The starting design is a 78-residue helical minibinder set against a nucleotide pyrophosphohydrolase from Cyanobacteriota, possibly a single domain of that protein.

Target sequence: MYRTSAEMFDFSCRLIIRALKKQNKTLVESYRKTLSALAGFDYTTEIFTTVLMELSATDSKTLEWTLNNFYDLETHLDLLEEVKDLVCLTLAAQGFIPGEDFSADWTGKILVKESAYNCLEESLPTPYRSLLPKVVQVTDN

Starting design: SEEEIKRLRELIEKLKELKRRSKNIFLRLRVNYLVRGAEGMIESGRATKAQLEERVNFLEFAVKQTRAFVEREEAAAQ

Predicted complex (target, then binder):
Amino acid sequence: MYRTSAEMFDFSCRLIIRALKKQNKTLVESYRKTLSALAGFDYTTEIFTTVLMELSATDSKTLEWTLNNFYDLETHLDLLEEVKDLVCLTLAAQGFIPGEDFSADWTGKILVKESAYNCLEESLPTPYRSLLPKVVQVTDN
Amino acid sequence: SEEEIKRLRELIEKLKELKRRSKNIFLRLRVNYLVRGAEGMIESGRATKAQLEERVNFLEFAVKQTRAFVEREEAAAQ
Repeated sequence: MYRTSAEMFDFSCRLIIRALKKQNKTLVESYRKTLSALAGFDYTTEIFTTVLMELSATDSKTLEWTLNNFYDLETHLDLLEEVKDLVCLTLAAQGFIPGEDFSADWTGKILVKESAYNCLEESLPTPYRSLLPKVVQVTDN
Repeated sequence: SEEEIKRLRELIEKLKELKRRSKNIFLRLRVNYLVRGAEGMIESGRATKAQLEERVNFLEFAVKQTRAFVEREEAAAQ
């Protein structure tokens, strides 16, 4: 059956999602290696970020398992920077004042009041909560 | 090759706009990766016309896919 390159990309994403739902790390790693060898660029990163994006909208349990068991978020500085940006945007949208209610410290973490932290937990999807301690620190103020 | 580079820059800007509309950190990360790769290809000055054409085609696809995701995200938020 004929398939476009867009259809082949979507098929690869679904195949990996299926393997992740079964918690089959070995099969997912096999797919990663095969795709990297065939594509000739960081195609694996494109596939996995797309898979995480789709799971975030459709299957938060599989996403959470993937983040905890397969994908080491501690080594992905870009992901943590996006979480920090989203934290700042969320707090500003809720009426918190930069420099007063939250601010960056010398380590790059965002210092927040307890009320701002509680707001983040209520406003952010559950999978993002596991990332909050890596980028946010509650202050005594 | 100038036409392809111009189109790549246009697609990069479309991806950045879509990123700004989204609260999904994985979409935002994907956009960052796509942008970094395309900008790197442009800055290197070493990409062939065929490589640039292939990248344009892929980013056209990525923009359409990203737009669809952002539109679904926005609809779900209403």

The binder's second helix lies along the target's helices, with Ile25 and Phe26 against a largely hydrophobic patch, while Phe58, Phe61 and Phe69 make contact from the third helix. Each variant is compared with the parent, the best design so far, and all replacements are in the binder. The structures and effects on binding are plausible estimates from a prediction model, and none has been measured.

## Position 24

What happens when Asn24, in the loop before the second helix, becomes Glu? The variant is predicted to bind far worse. Asn24 hydrogen bonds to target Ser56, whereas the variant has no reliable placement on the target. A longer, charged side chain may fit poorly beside the hydrophobic patch.

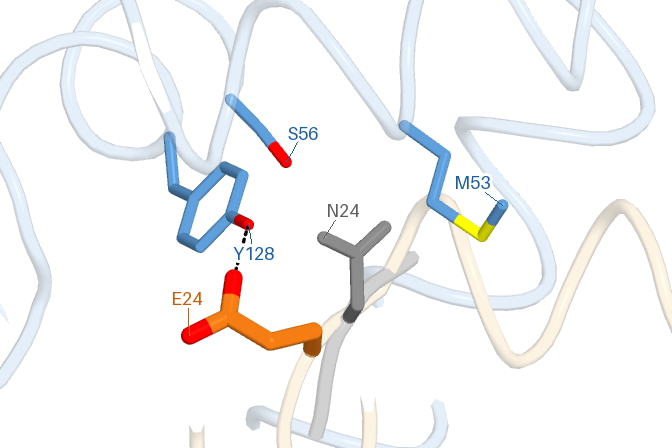
Asn24 to Glu near target Met53, Ser56 and Tyr128, with the old side chain gray, the new one orange and the target's residues blue. Dashes in these pictures mark polar contacts in a single prediction; the text counts only contacts that most of the models share.

## Position 69

How does Phe69 to Tyr, in the third helix, fare? It is predicted to bind worse. Tyr keeps the packing against target Met53 and Ala57, and also touches and hydrogen bonds to target Glu54. Binder Phe58 picks up target Ala6. These gains leave the decline unexplained, and show that an extra hydrogen bond need not help.

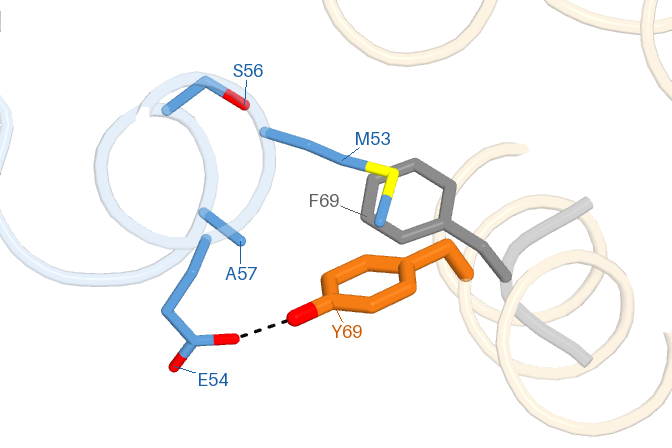
Phe69 to Tyr beside target Met53, Glu54 and Ala57.

## Position 36

What follows from Arg36 to Gln in the second helix? Predicted binding is about the same, and the parent stays. The salt bridge to target Asp78 disappears, Gln finds no lasting partner, and binder Ile25 loses target Leu86. The bridge apparently contributes little, as is common for charge pairs exposed to water.

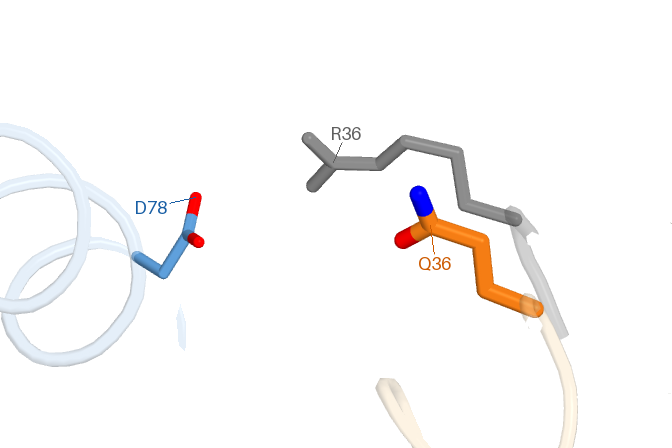
Arg36 to Gln near target Asp78.

## Positions 24, 26 and 28

What if Asn24 to Asp, Phe26 to Tyr and Arg28 to Gln come together? The combination is predicted to bind far worse, with no dependable docking arrangement. In the parent, Asn24 bonds to target Ser56, Phe26 nestles among target residues including Leu52, Leu63 and Leu67, and Arg28 pairs with target Glu82. Burying a hydroxyl or losing the charge pair could hurt, but the effects cannot be separated.

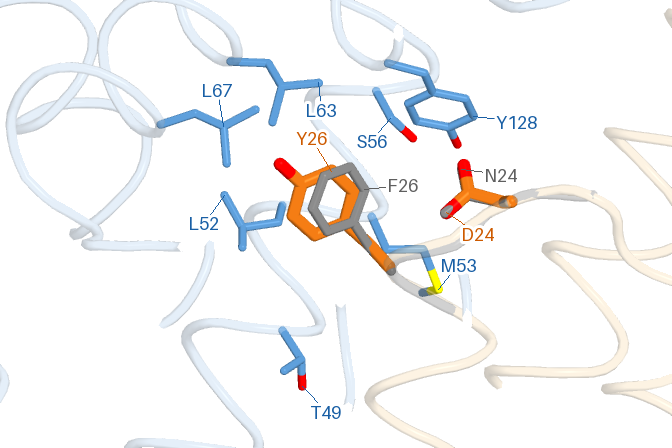
Phe26 to Tyr and Asn24 to Asp, laid onto the parent's pose, near target Leu52, Met53, Ser56 and Leu63.

## Positions 58, 65 and 69

How does the third helix take Phe58 to Ile, Gln65 to Leu and Phe69 to Tyr? This variant is predicted to bind far worse, and its position on the target is uncertain. The parent's Phe58 rests on target Phe9, Gln65 grazes target Asp10 and Thr50, and Phe69 covers target Met53 and Ala57. Tyr69 alone gives a smaller decline, so the other replacements probably add to it.

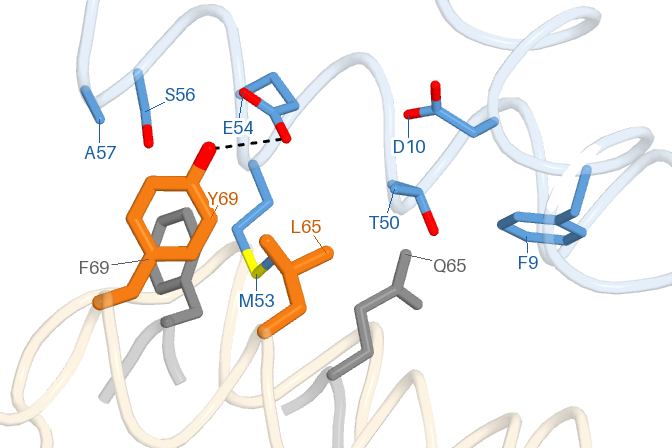
Phe69 to Tyr and Gln65 to Leu near target Phe9, Asp10, Met53 and Glu54.

## Position 26

What does Phe26 to Ile do by itself? The design is predicted to bind far worse. Phe26 packs against target Leu52, Met53, Ser56, Leu63, Leu67, Leu79 and Tyr128, while the Ile variant finds no convincing fit. Hydrophobicity alone seems insufficient: a shorter, branched side chain probably cannot fill the space the ring occupies.

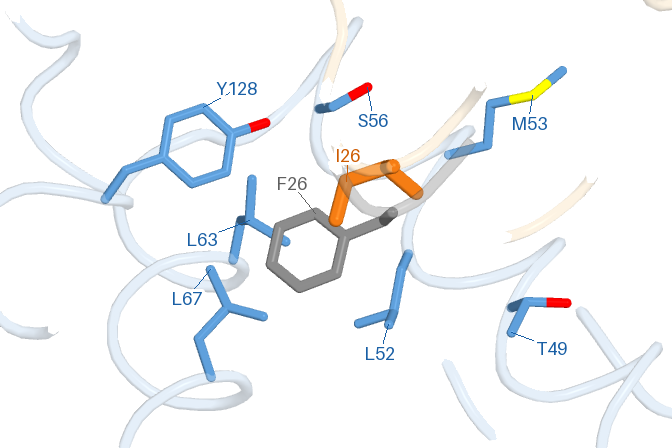
Phe26 to Ile among target Leu52, Met53, Leu63 and Leu67.

## Positions 19, 30 and 34

What comes of Lys19 to His, Arg30 to Phe and Leu34 to Met? Together they are predicted to bind far worse, and the complex cannot be modelled reliably. In the parent, Lys19 reaches from the first helix to target Glu82, Arg30 lies on target Thr49 and bonds to Thr50, and Leu34 touches target Glu46. Removing positive charges opposite an acidic surface is a plausible cause, though no replacement is isolated.

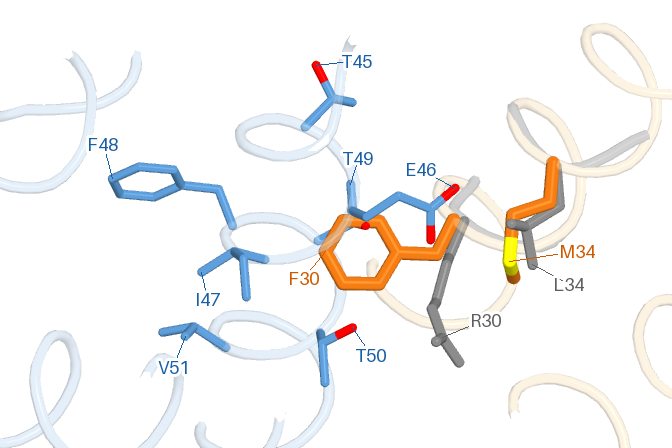
Arg30 to Phe and Leu34 to Met, laid onto the parent's pose, near target Glu46, Thr49 and Thr50.

## Positions 25, 26 and 58

How do Ile25 to Met, Phe26 to Leu and Phe58 to Tyr work out? The variant is predicted to bind far worse and has no trustworthy placement. The parent's Ile25 packs on target Leu79, Val83 and Leu86 next to the Phe26 pocket, while Phe58 meets target Phe9. Losing the ring at 26 would fit the Ile26 result, but the other replacements may contribute.

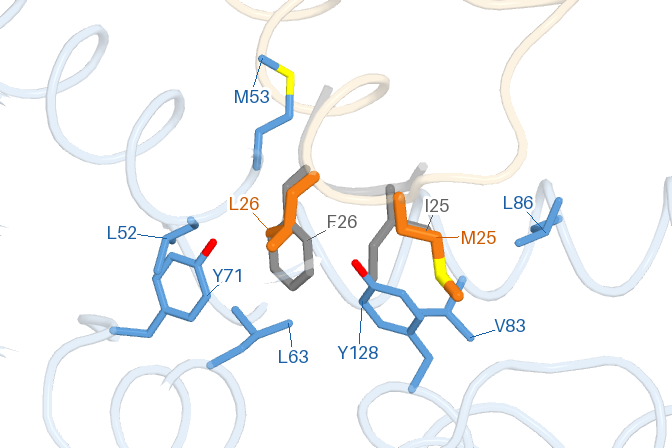
Phe26 to Leu and Ile25 to Met near target Leu52, Met53, Val83 and Leu86.

## Position 66

What is the effect of Thr66 to Lys in the third helix? The variant is predicted to bind better and becomes the parent. Thr has no lasting contact, whereas the longer, positive Lys forms a salt bridge with target Glu46, the likely source of the gain.

Other contacts adjust. Binder Asn24 now packs on target Met53 and bonds to its backbone, and Arg30 trades target Thr50 for the backbone of Asp42. Binder Phe26 and Leu29 lose target Tyr128 and Thr49, respectively.

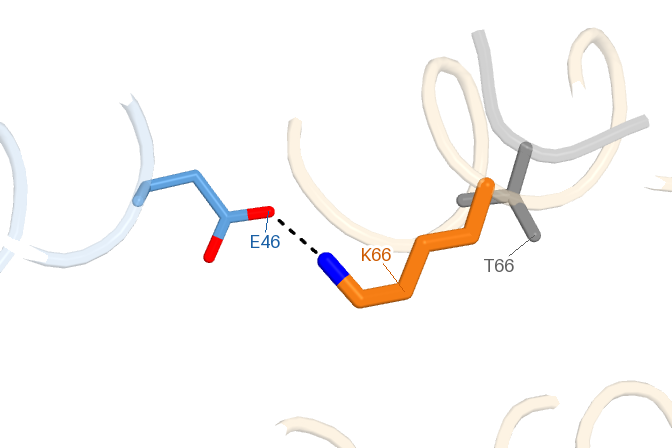
Thr66 to Lys beside target Glu46.

## Positions 23, 24 and 25

What happens with Lys23 to His, Asn24 to Asp and Ile25 to Met? This set is predicted to bind worse. His loses Lys23's faint contact with target Leu86 and Tyr128. Asp stays against target Met53 but swaps the backbone bond for one to target Ser56. Met keeps target Leu86 and Tyr128, yet loses Leu79, Glu82, Val83 and the backbone bond to Tyr128. That thinner packing may explain the decline, though the loop replacements could share responsibility.

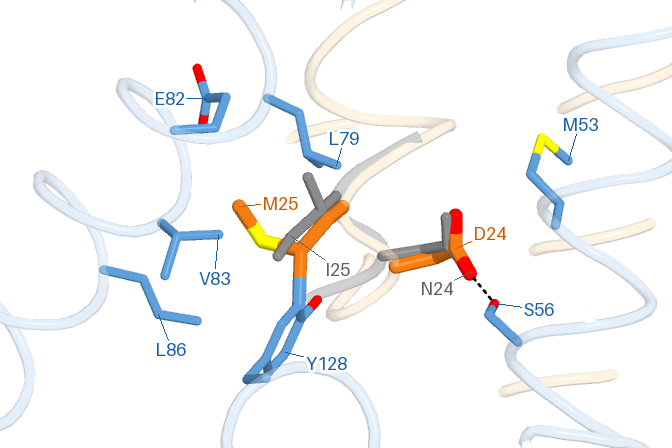
Ile25 to Met and Asn24 to Asp near target Met53, Ser56, Leu86 and Tyr128.

## Position 14

What does Lys14 to Glu do in the first helix? The variant is predicted to bind about as well as the parent, which is retained. Neither side chain steadily touches the target, which probably explains why reversing the charge matters so little.

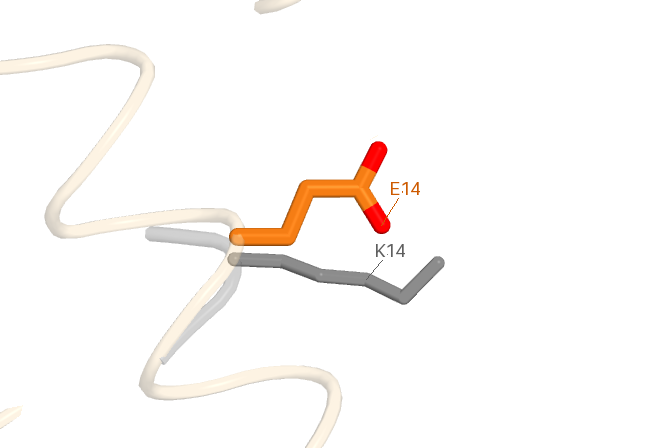
Lys14 to Glu, with no target residue close enough to draw.

## Positions 32, 34 and 58

How does a variant with Asn32 to Leu, Leu34 to Phe and Phe58 to Met compare? It is predicted to bind far worse, with no credible docked structure. In the parent, Asn32 hydrogen bonds to target Glu82, Leu34 brushes target Glu46, and Phe58 now lies against target Asp42. Leu cannot make that hydrogen bond and Met lacks a flat ring, but neither can be singled out.

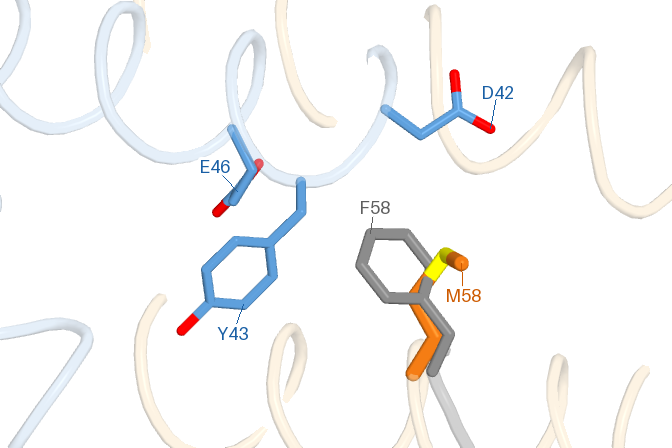
Phe58 to Met near target Asp42, Tyr43 and Glu46.

## Positions 29, 54 and 66

What results from Leu29 to Arg, Glu54 to Asp and Lys66 to Asp? The design is predicted to bind far worse. The binder shifts, and position 29 moves from target Asp78, Leu79 and Glu82 to Thr49 and Leu79. Binder Asp54 just grazes target Ser5, where Glu had no steady contact. Asp66 loses the bridge to target Glu46 and only skims target Met53, while binder Asn24 and Arg30 lose their bonds to the target backbone. The charge reversal at 66 is a reasonable suspect, though it is not tested alone.

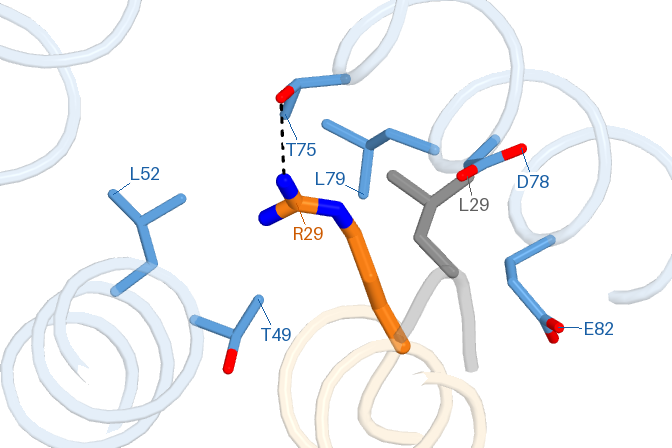
Leu29 to Arg near target Thr49, Asp78, Leu79 and Glu82.

## Position 25

What about Ile25 to Val, at the start of the second helix? This variant is predicted to bind better and takes over as parent, carrying Lys66 with it. Val gives up target Leu86 but keeps Leu79, Glu82, Val83 and Tyr128, including the backbone bond. Its similar branching probably preserves the fit, although the contacts do not explain an improvement.

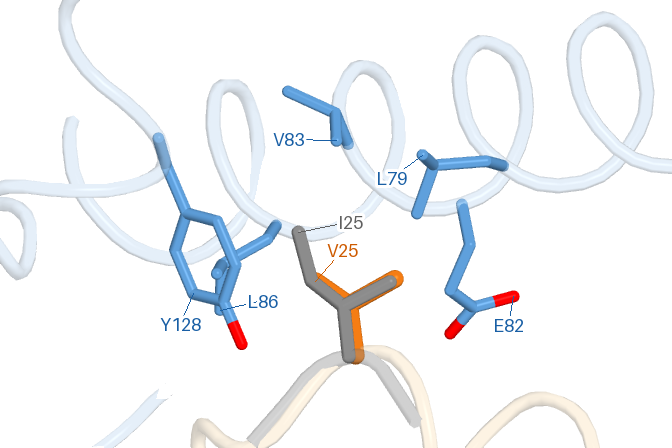
Ile25 to Val among target Leu79, Val83, Leu86 and Tyr128.

## Position 29

How does Leu29 to Arg behave on its own? Predicted binding is essentially unchanged, so Leu stays. Arg packs against target Asp78 and Glu82 without forming a salt bridge, and loses target Leu79. Meanwhile binder Arg30 gains a bridge to target Asp42. The gain and loss may roughly cancel.

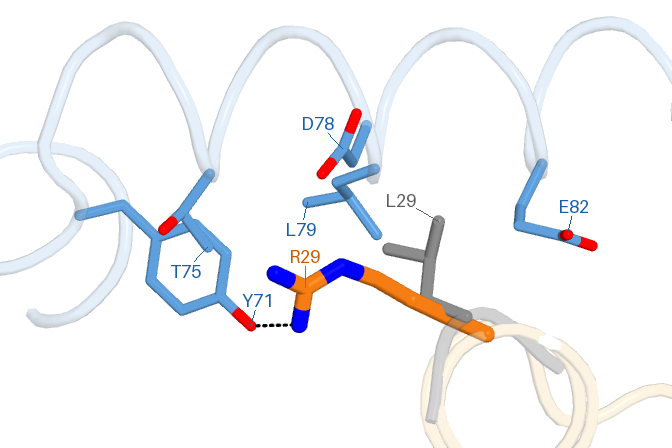
Leu29 to Arg near target Asp78, Leu79 and Glu82.

## Positions 27, 54 and 65

What follows from Leu27 to Tyr, Glu54 to Ile and Gln65 to Arg? The variant is predicted to bind worse. Tyr27 rests on target Met53 as Leu does. Ile54 removes a like-charge approach to target Asp42 but also the packing on target Tyr2. Arg65 keeps target Phe9 and adds a salt bridge to target Asp10. The charge changes look favorable, so the contacts offer no clear explanation.

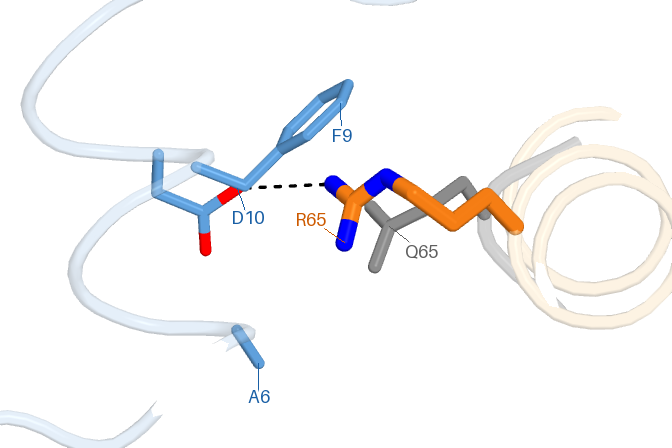
Gln65 to Arg near target Ala6, Phe9 and Asp10.

## Position 58

What happens when Phe58 becomes Lys? It is predicted to bind far worse. Phe lies against target Asp42 and Glu46, whereas Lys forms a salt bridge with Asp42 and loses Glu46. Binder Arg55 loses its own bridge to target Asp42, and Phe61 loses target Tyr43. Even beside acidic residues, a broad nonpolar ring seems more useful here than a positive charge.

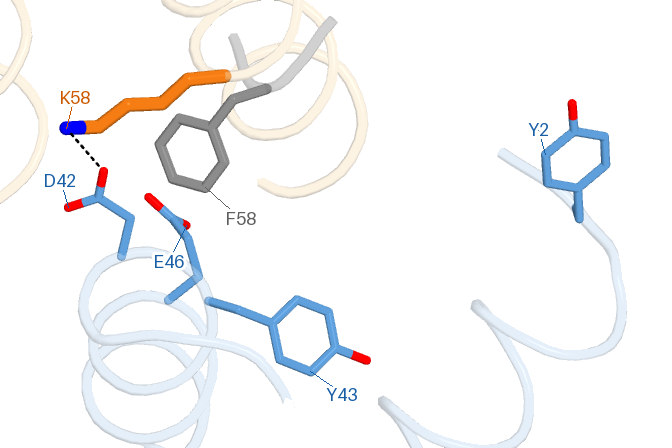
Phe58 to Lys near target Asp42, Tyr43 and Glu46.

## Positions 25, 29 and 64

How do Val25 to Ile, Leu29 to Arg and Lys64 to Glu fare together? The combination is predicted to bind better and becomes the parent. Ile25 regains target Leu86. Arg29 leaves target Glu82 but packs on Thr75, Asp78 and Leu79, with a hydrogen bond to Thr75 and a salt bridge to Asp78. Position 64 has no steady contact either way. Arg29 alone is neutral and Val earlier outdoes Ile, so the benefit may depend on the combination.

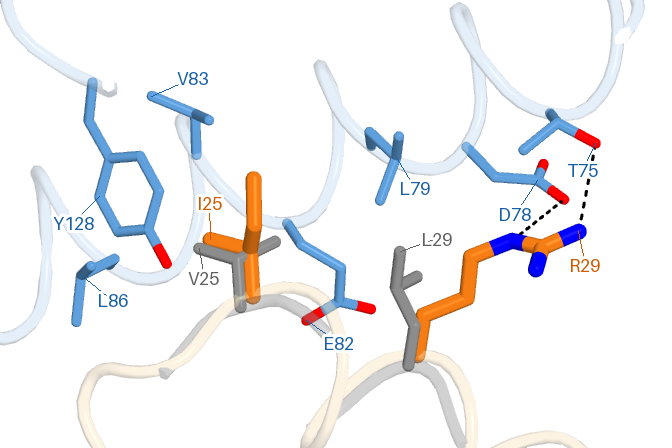
Val25 to Ile and Leu29 to Arg near target Thr75, Asp78, Leu79 and Leu86.

## Position 58 again

What does Phe58 to His do? This variant is predicted to bind far worse. His keeps the packing on target Asp42 and Glu46 and adds a hydrogen bond to Glu46, but binder Arg55 loses its bridge to target Asp42, as it does with Lys58. A smaller, more polar ring may support the local arrangement less well than Phe.

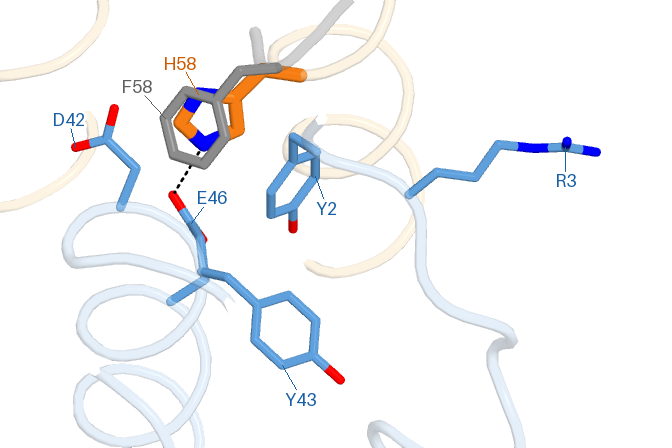
Phe58 to His near target Asp42, Tyr43 and Glu46.

## What this target wants

The best design overall differs from the start by Leu29 to Arg, Lys64 to Glu and Thr66 to Lys. It is predicted to bind far better than the starting design, with a confidently modelled interface.

Final design: SEEEIKRLRELIEKLKELKRRSKNIFLRRRVNYLVRGAEGMIESGRATKAQLEERVNFLEFAVEQKRAFVEREEAAAQ

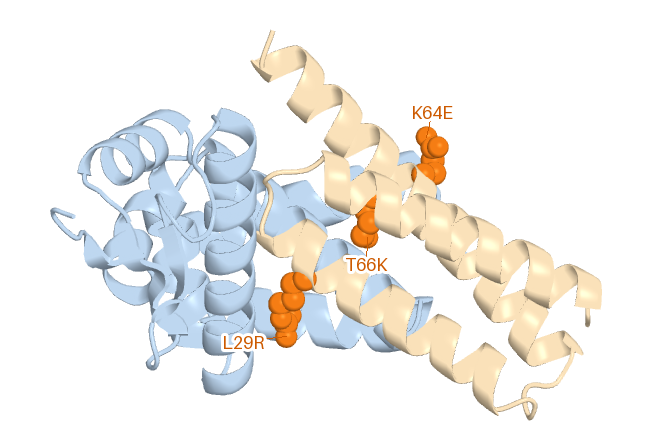
The whole final complex, with the target pale blue, the binder pale orange and the side chains that differ from the start as orange spheres.

The predictions favor a hydrophobic anchor, with Phe26 among target Leu52, Met53, Leu63 and Leu67, and a branched Ile or Val at 25 against target Leu79, Val83 and Tyr128. Beside it, they favor small, neutral Asn24 bonding to target Met53 and Ser56. On the third helix, Phe is preferred at 58 and 69, while Phe61, never varied, packs on target Phe9 and Tyr43.

Around these residues, the predictions favor well-placed positive charges. Lys66 opposite target Glu46 has the clearest support, and Arg29 suits target Asp78 in the final combination. Binder Arg28, Arg30, Arg55 and Arg72 also pair with the target's acidic residues, though none is tested alone. Positions 14 and 36 tolerate the replacements tried.

The predictions argue against Glu at 24, giving up Phe at 26, and making 58 or 69 more polar, even when doing so adds a hydrogen bond or salt bridge.